The starting design was a nanobody that lay with all three CDRs against the PCI domain of the Yarrowia lipolytica CSN12 homolog. Residues are numbered sequentially along each chain, not by an antibody scheme.

Target: CTYSYYRGVLSLMDDDVEQAQNWLTQALNQCFYKSTDNQELILLHLIPVQFLMTNQVPSKAVWEKFPRLHTVYHQMLTALLRGDVLSFDKAVTQRRSLFVKKYLYLAVEKMRVFVFEKLFYRVFLAKDKATRITIDDYQAAAKLVGVDVSPDFLEATVSNMIYHDRLKGYISRERHTVVLRAEGA

Starting nanobody: EVQLQASGGGLVQAGGSLRLSCAASGRTFSIIATAWFRQAPGKEREFVTAIFRSTGSTSYTDSVKGRFTISRDNAKNTVYLEMNSLKPEDTAVYYCATTTNPFILDKLTLEDLDYWGQGTQVTVSS

Predicted structure:
Amino acid sequence: CTYSYYRGVLSLMDDDVEQAQNWLTQALNQCFYKSTDNQELILLHLIPVQFLMTNQVPSKAVWEKFPRLHTVYHQMLTALLRGDVLSFDKAVTQRRSLFVKKYLYLAVEKMRVFVFEKLFYRVFLAKDKATRITIDDYQAAAKLVGVDVSPDFLEATVSNMIYHDRLKGYISRERHTVVLRAEGA
Amino acid sequence: EVQLQASGGGLVQAGGSLRLSCAASGRTFSIIATAWFRQAPGKEREFVTAIFRSTGSTSYTDSVKGRFTISRDNAKNTVYLEMNSLKPEDTAVYYCATTTNPFILDKLTLEDLDYWGQGTQVTVSS
Repeated sequence: CTYSYYRGVLSLMDDDVEQAQNWLTQALNQCFYKSTDNQELILLHLIPVQFLMTNQVPSKAVWEKFPRLHTVYHQMLTALLRGDVLSFDKAVTQRRSLFVKKYLYLAVEKMRVFVFEKLFYRVFLAKDKATRITIDDYQAAAKLVGVDVSPDFLEATVSNMIYHDRLKGYISRERHTVVLRAEGA
Repeated sequence: EVQLQASGGGLVQAGGSLRLSCAASGRTFSIIATAWFRQAPGKEREFVTAIFRSTGSTSYTDSVKGRFTISRDNAKNTVYLEMNSLKPEDTAVYYCATTTNPFILDKLTLEDLDYWGQGTQVTVSS
């Protein structure tokens, strides 16, 4: 348990999320008995790692068993699932010292792109599932929720999502338009 | 990736016993829980029993309580189902399945299971 936990933390220091998941999951399986404090410490690191690898988030049962983890993560995860970039950034900033001290800051920063993924999906729905959404449409939606981002940032973010098969489509750079496949987002 | 191999099925008379095995390979360290489901001809797949790796906690569907016992051997990465006092109603294809979701604490549904083994037939004659 202790060895696997520290190997997981070392993996996070090296920005190796996959290796961190492997070690932290082993730690949880080795030490998952009535020791709530040990489980809490492992889950503190595993929650962002598990989200990055699998998009899984803790259930209500996890929050009930580990109220300190709720205090750390619930606000930012709620903002993430809503596509609320401003609230997400605020939650992360409020806990920056903890995330840096625990070697979690890089992992949490990687989660930010998924907040935009949720925002873009809300734009897709607001446009009646249109297959063509302009970068200006995305920028207007971001500005409406209090986030001022450049068109270049938005194009890069969408391109990354397409590259990782999280969005099916392509960018028409000439028209500054994201063209989505008709079969869905 | 996790691969599961279910074995140990067969034909047995009512009142008899069988022991099923579910051998896991691949990323076995990621397994949080292992469950057995069964499917009788023309029926939907139903939960039979589960064991959680870290706590050893077990659960059973009511119709098998007291007759079936789930256990594990971590050294062999194998989960066993001891089936005693078998009834014709236990006739089904038995499937083992795992979840790798660390946020599942005690309740398993069909949707929670990430990896499934091929089934093994259990037939209980009257």

The binder's CDR1 ran along a polar helical face of the target, with R27 hydrogen bonding to N22, F29 resting on N22 and Q26, and the backbone of F29 and I31 bonding to N29. From CDR2, R53 and S54 also leaned on the target's N29. CDR3 covered a greasier patch: N101 touched Q56, P102 sat on L46 and Q50, F103 lay between the helical L43, I47, Q50 and V62 and the loop residues Q56, V57 and P58, and L105 met A61, V62 and K65. All structures here, and all verdicts on whether an edit strengthened, weakened or maintained binding, came from computation rather than measurement.

The first design combined S54G, T100G, F103V and L105F, and computed binding went down sharply. No reliable pose emerged, so there were no new contacts to read. Valine probably could not span the patch that F103 had covered, though the two glycines and the bulkier ring at 105 may also have contributed.

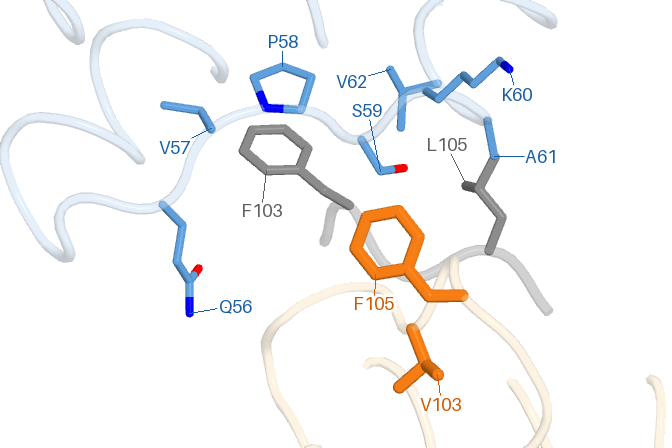
F103V and L105F laid onto the earlier pose beside target residues Q56 to V62, with old side chains gray, new ones orange and the target blue. Dashes in these pictures mark polar contacts in a single prediction; only those that persist from model to model count as bonds in the text.

F29W, I32M, P102G and F103R together were strongly disfavored by the calculation, which again could not place the binder with confidence. Arginine would bring a charge among the target's I47, V57 and V62, and glycine would give up proline's rigidity and its packing on L46 and Q50. Either could have done damage, as could the CDR1 edits.

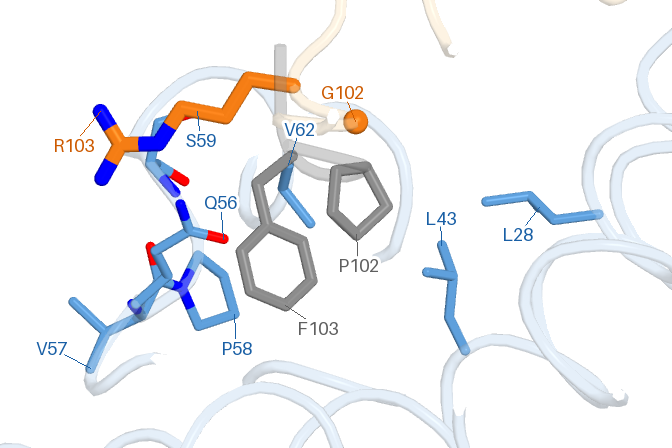
F103R and P102G laid onto the earlier pose, near the target's L43, Q56, V57, P58 and V62.

With T55S and P102L, predicted affinity was far lower, and the pose was uncertain. The binder's T55 had made no steady contact, so suspicion fell on position 102. Leucine is hydrophobic enough for the target's L46, but it is larger than proline and does not constrain the backbone, which may matter immediately before F103.

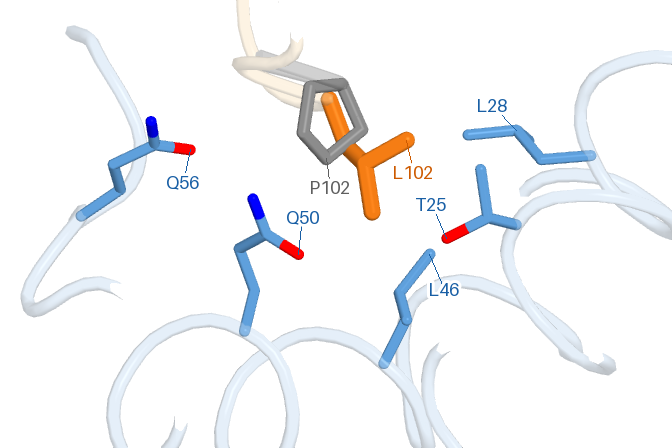
P102L near the target's L46, Q50 and Q56.

The pair R27Q and I32Y was predicted to be harmless but no real help. The binder's Q27 lost the hydrogen bond to N22. Meanwhile Y32, replacing an isoleucine that had only grazed the target, packed on L28 and N29 and bonded to the backbone of T25. The binder's R53 gained hydrogen bonds to N29 as S54 slipped off it. Gains and losses may have cancelled, and the start remained the best design so far.

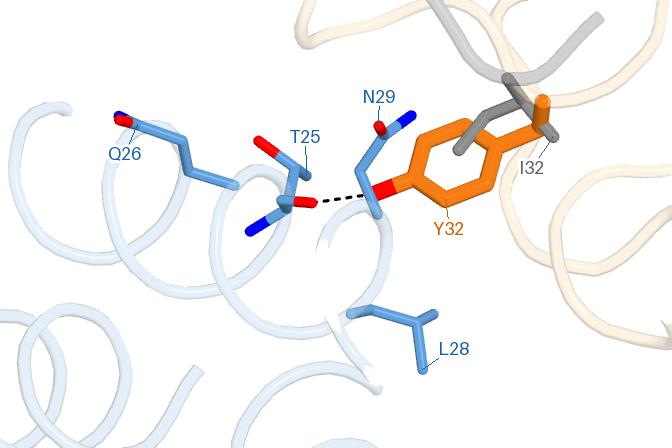
I32Y beside the target's T25, Q26, L28 and N29.

Next came R53L, T100S, N101D and L105I, a set expected to hurt badly. It gave no trustworthy complex. The binder's R53 had packed on N29 and its N101 on Q56, so removing a positive charge at one and adding a negative charge at the other might have upset these polar edges. The four edits could not be told apart.

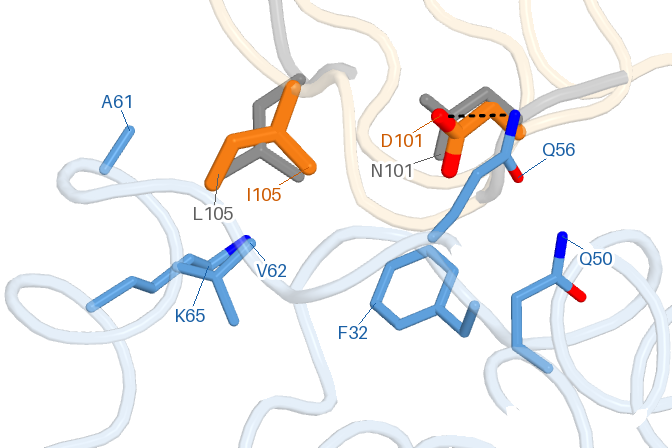
L105I and N101D with the target's Q50, Q56, A61, V62 and K65.

S30G with L105G sent computed binding steeply down and left the pose unresolved. The binder's S30 had only brushed T25 and N29, whereas L105 had covered A61, V62 and K65. Stripping away that hydrophobic side chain was the likelier cause, although glycine could also have loosened both loops.

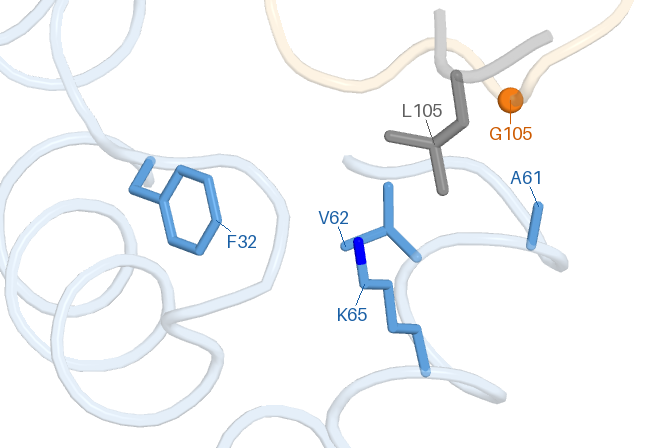
L105G opposite the target's A61, V62 and K65.

Predicted affinity was essentially unchanged by F103Y and K107R. Tyrosine kept the phenylalanine's contacts except the one with the target's L43, and the binder's position 107 made no steady contact either way. The patch apparently accepted a hydroxyl on the aromatic ring without rewarding it.

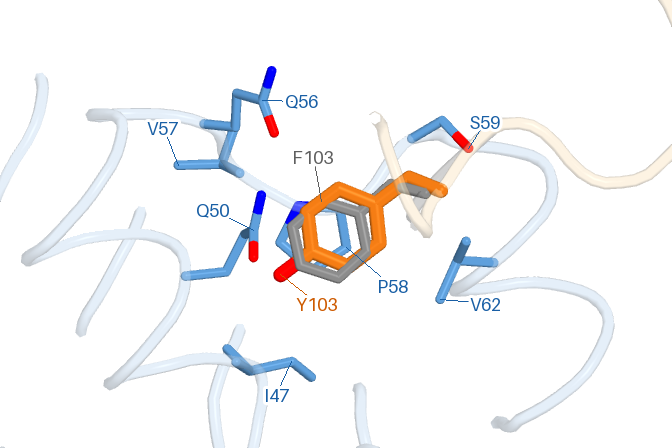
F103Y among the target's I47, Q50, Q56, V57, P58 and V62.

F103Y was then paired with L108P, and the calculation neither favored nor disfavored the result. The ring packed as in the previous design, now with a backbone hydrogen bond to the target's S59, while the binder's P108 stayed clear of the interface. Neither tyrosine design was carried forward.

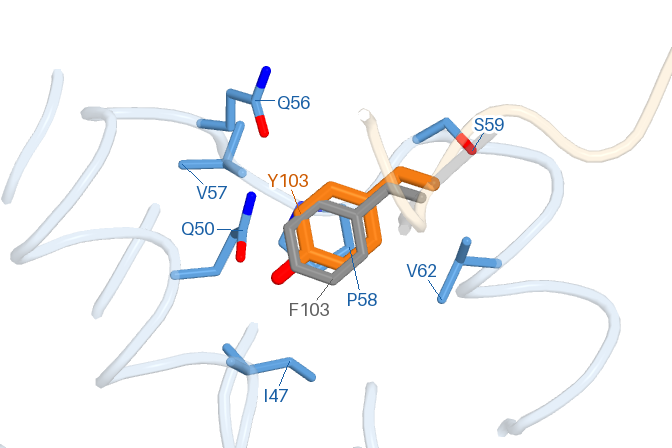
F103Y alongside the target's Q56 to S59, with I47, Q50 and V62.

With T55V and L105I, computed binding went up. Where threonine had made no steady contact, the binder's V55 packed on L28, Q39, K65 and F66 and formed a backbone hydrogen bond to K65. Its neighbor S54 left the target's N29 and bonded to Q39 and the backbones of L28 and C31. I105 touched the same residues as leucine had. Exchanging a hydroxyl for a methyl at 55 plausibly helped CDR2 settle against the target, though a better fit at 105 could have shared in the gain. This became the best design so far.

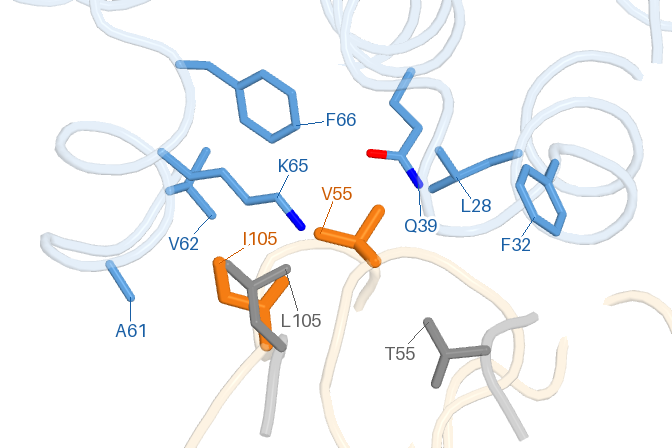
T55V and L105I with the target's L28, Q39, A61, V62, K65 and F66.

On that background, V55I and P102G were predicted to be very harmful, and no dependable pose was found. Isoleucine might have crowded the place where V55 met L28 and F66. However, every design that replaced the binder's P102 had now lost its pose, which made the proline the stronger suspect.

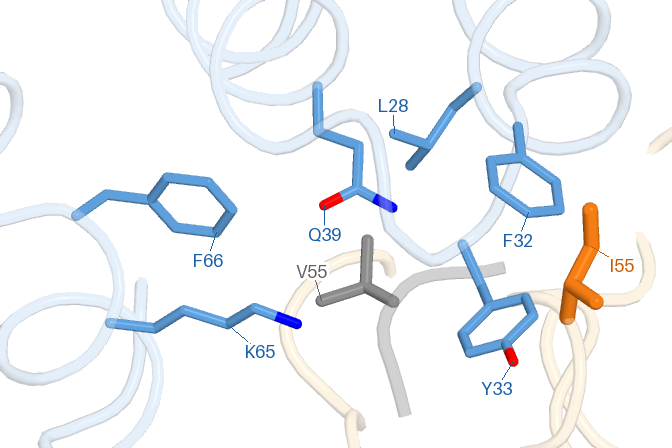
V55I laid onto the earlier pose, near the target's L28, Q39, K65 and F66.

F29I and I31P gave a much lower predicted affinity. The binder's I29 touched Q21 instead of N22 and Q26, and both CDR1 backbone bonds to the target's N29 disappeared. R27 also let go of N22, and S54 lost its bonds to L28 and C31, although F103 picked up L43. Proline has no amide hydrogen and restricts the backbone, so it may have pushed CDR1 out of register.

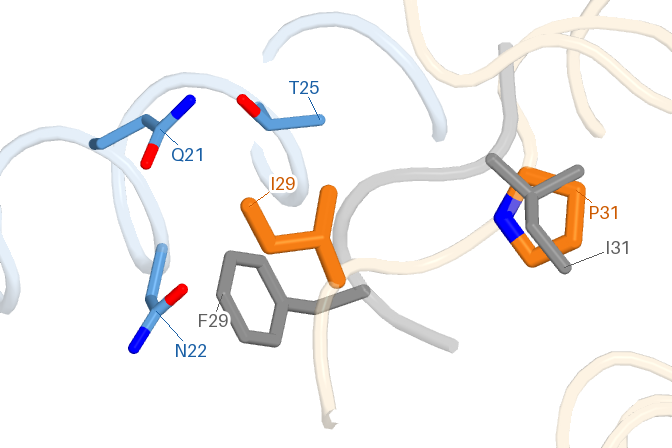
F29I and I31P near the target's Q21, N22 and T25, with the old binder laid onto the new pose.

The calculation also weighed heavily against R27V with S30A. The binder's V27 could not keep the bond to N22, and A30 grazed T25 and N29 just as serine had. Farther away, S54 lost its bonds to L28, C31 and Q39. Since losing the N22 bond had been tolerated in the R27Q design, a shift in the binder's seating seemed more likely, but the local contacts did not explain it.

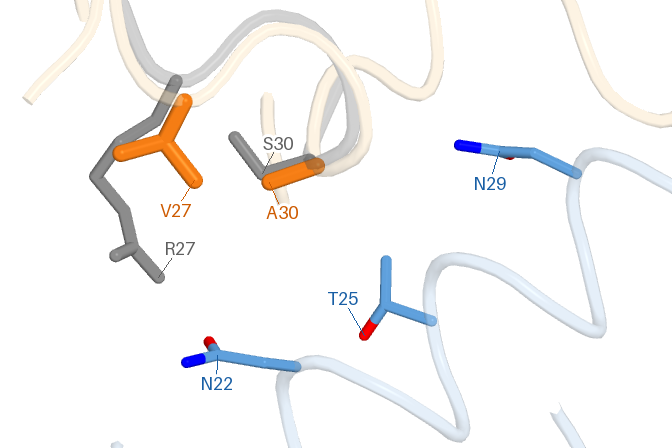
S30A and R27V facing the target's N22, T25 and N29.

F29Y together with I31G was expected to hurt severely. Neither new residue held steady contact, so the backbone bonds to the target's N29 were gone again. The binder's R27 lost N22, and S54 lost L28 and C31 while gaining a backbone bond to Q39. Glycine may have left CDR1 too flexible to hold its shape, though the tyrosine could not be cleared.

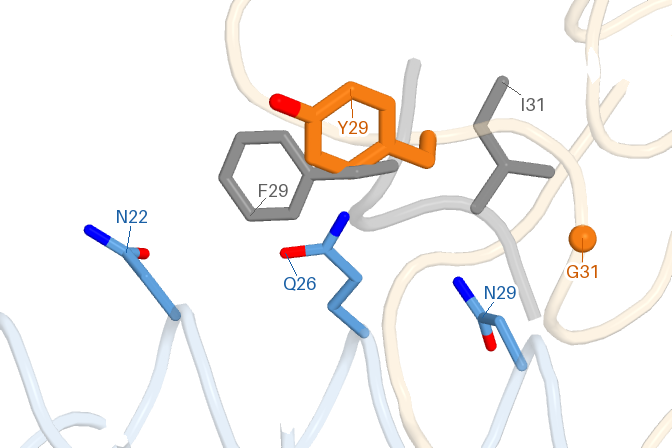
F29Y and I31G beside the target's N22, Q26 and N29.

A design carrying I31L, R53Y, T100R and F103V showed a large fall in computed binding and could not be placed reliably. Like the first design, it traded the aromatic ring for a short valine that probably left much of the surface from the target's I47 to P58 uncovered. Its other edits all lay at or near the interface, so the blame remained shared.

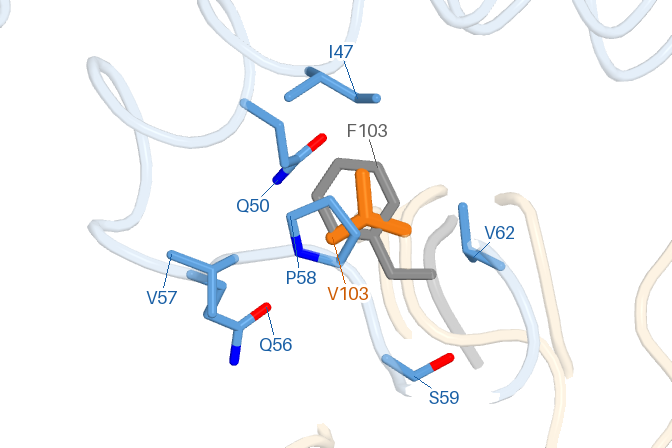
F103V with the target's I47, Q50, Q56 to S59 and V62.

For S54G and I105L, predicted affinity was lower, though less drastically. Leucine kept the contacts with A61, V62 and K65, but glycine lost the serine's hydrogen bonds and only skimmed the target's N29 and C31. The binder's V55 came off L28 and Q39 and lost its bond to K65. New packing of R53 on L28 and F103 on L43 evidently did not compensate, suggesting that CDR2 needed a side chain at 54.

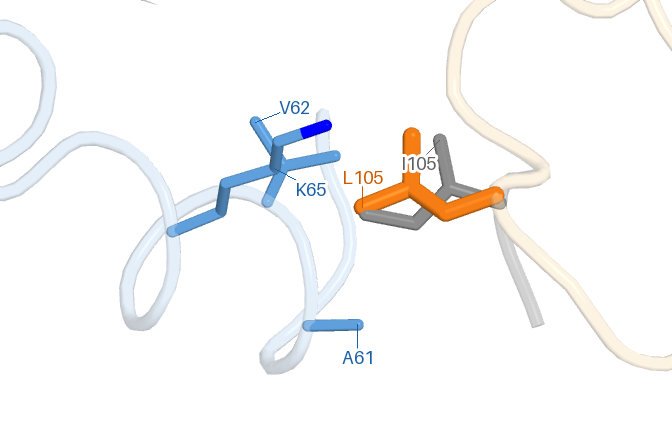
I105L against the target's A61, V62 and K65.

The combination of F29I and S54Y was predicted to be helpful. The binder's Y54 gave up the serine's bonding pattern, packing on L28 and Q39 and making a backbone hydrogen bond to Q39. V55 lost those two partners and its bond to K65, so the ring seemed to take over the valine's job. I29 kept Q26 and the backbone bond to the target's N29, which pointed to proline as the problem in the earlier F29I design. Both edits were carried forward in the new best design so far.

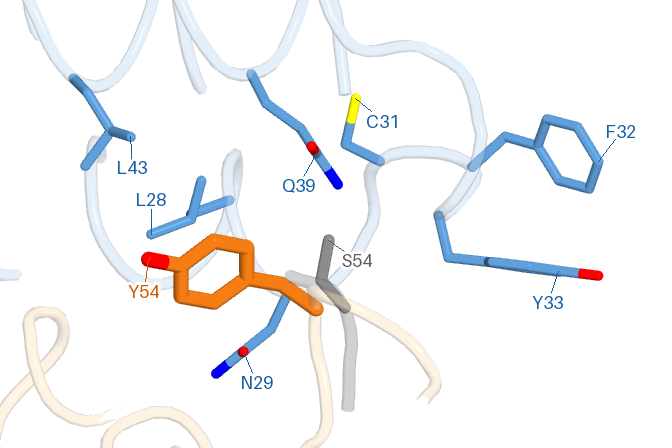
S54Y among the target's L28, N29, C31, Q39 and L43.

S30F and V55T left computed binding about where it was. The binder's F30 reached Q21 and N22, making more contact than serine had, and T55 packed on K65 just as valine did. With Y54 in place, the more hydrophobic residue at 55 appeared dispensable. These edits were not kept.

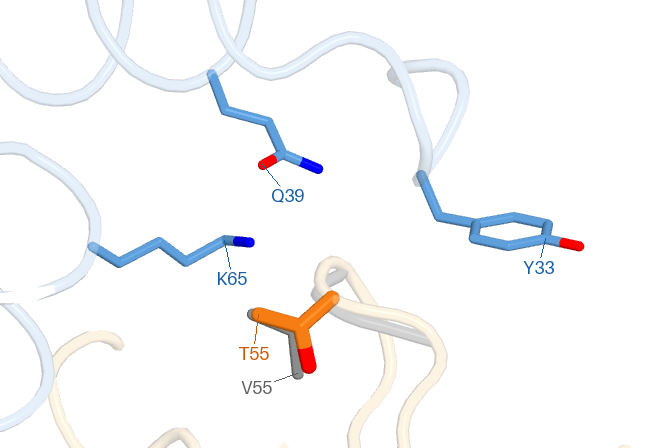
V55T near the target's Y33, Q39 and K65.

S30F and V55T were then combined with I32Q and D112N, and predicted affinity was higher than for the best design so far. The binder's Q32 hydrogen bonded to the target's N29, which isoleucine had only brushed. F30 packed on Q21, N22 and T25, T55 stayed on K65, and D106 gained contact with A61, while the bonds from R27 to N22 and from I31 to N29 were lost. Comparison with the previous design pointed to I32Q and D112N. The amide pairing of Q32 with N29 was the more visible explanation, as N112 made no steady contact, but an effect of removing that charge could not be excluded.

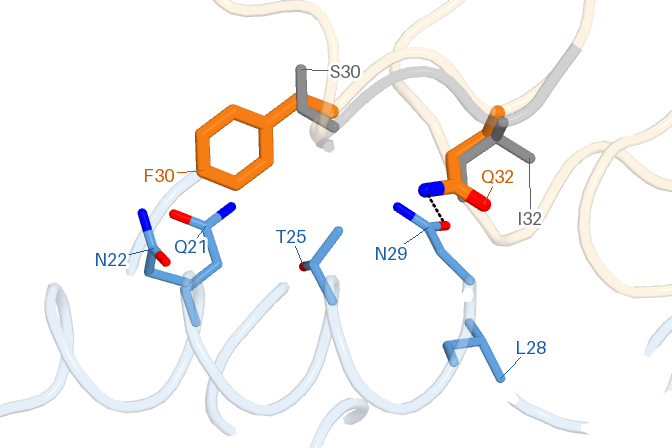
S30F and I32Q along the target's Q21, N22, T25, L28 and N29.

This last design was the best overall, with a confidently modelled interface and a predicted affinity far above that of the start. It carried F29I, S30F, I32Q, S54Y, L105I and D112N, with position 55 back at threonine.

Final nanobody: EVQLQASGGGLVQAGGSLRLSCAASGRTIFIQATAWFRQAPGKEREFVTAIFRYTGSTSYTDSVKGRFTISRDNAKNTVYLEMNSLKPEDTAVYYCATTTNPFIIDKLTLENLDYWGQGTQVTVSS

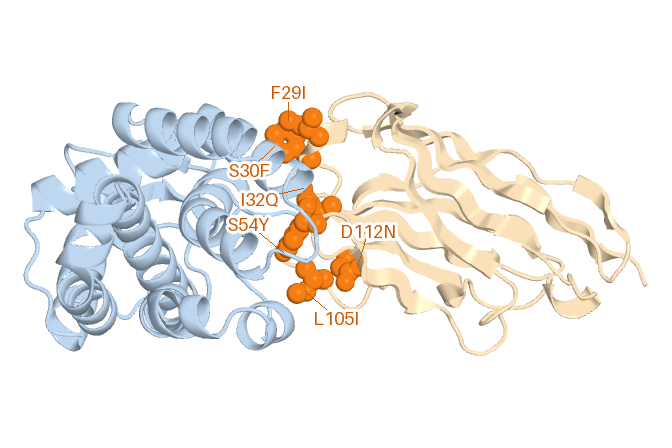
The whole final complex, with the target pale blue, the binder pale orange and the side chains that differ from the start as orange spheres.

The predictions favored a binder anchored by CDR3, with proline at 102 on the target's L46 and Q50, phenylalanine or tyrosine at 103 between I47, V62 and the Q56 to P58 loop, and isoleucine or leucine at 105 on A61, V62 and K65. In CDR2 they favored covering the target's L28 and Q39, either with valine at 55 beside a hydrogen-bonding serine at 54, or with tyrosine at 54, which allowed threonine at 55. In CDR1 they favored a backbone bond from position 29 and a glutamine at 32 to engage the target's N29, with room for phenylalanine at 30. Although the edits were never tested singly, the calculation disfavored every design that replaced P102, put a small or charged residue at 103, replaced I31, or introduced glycine into these loops.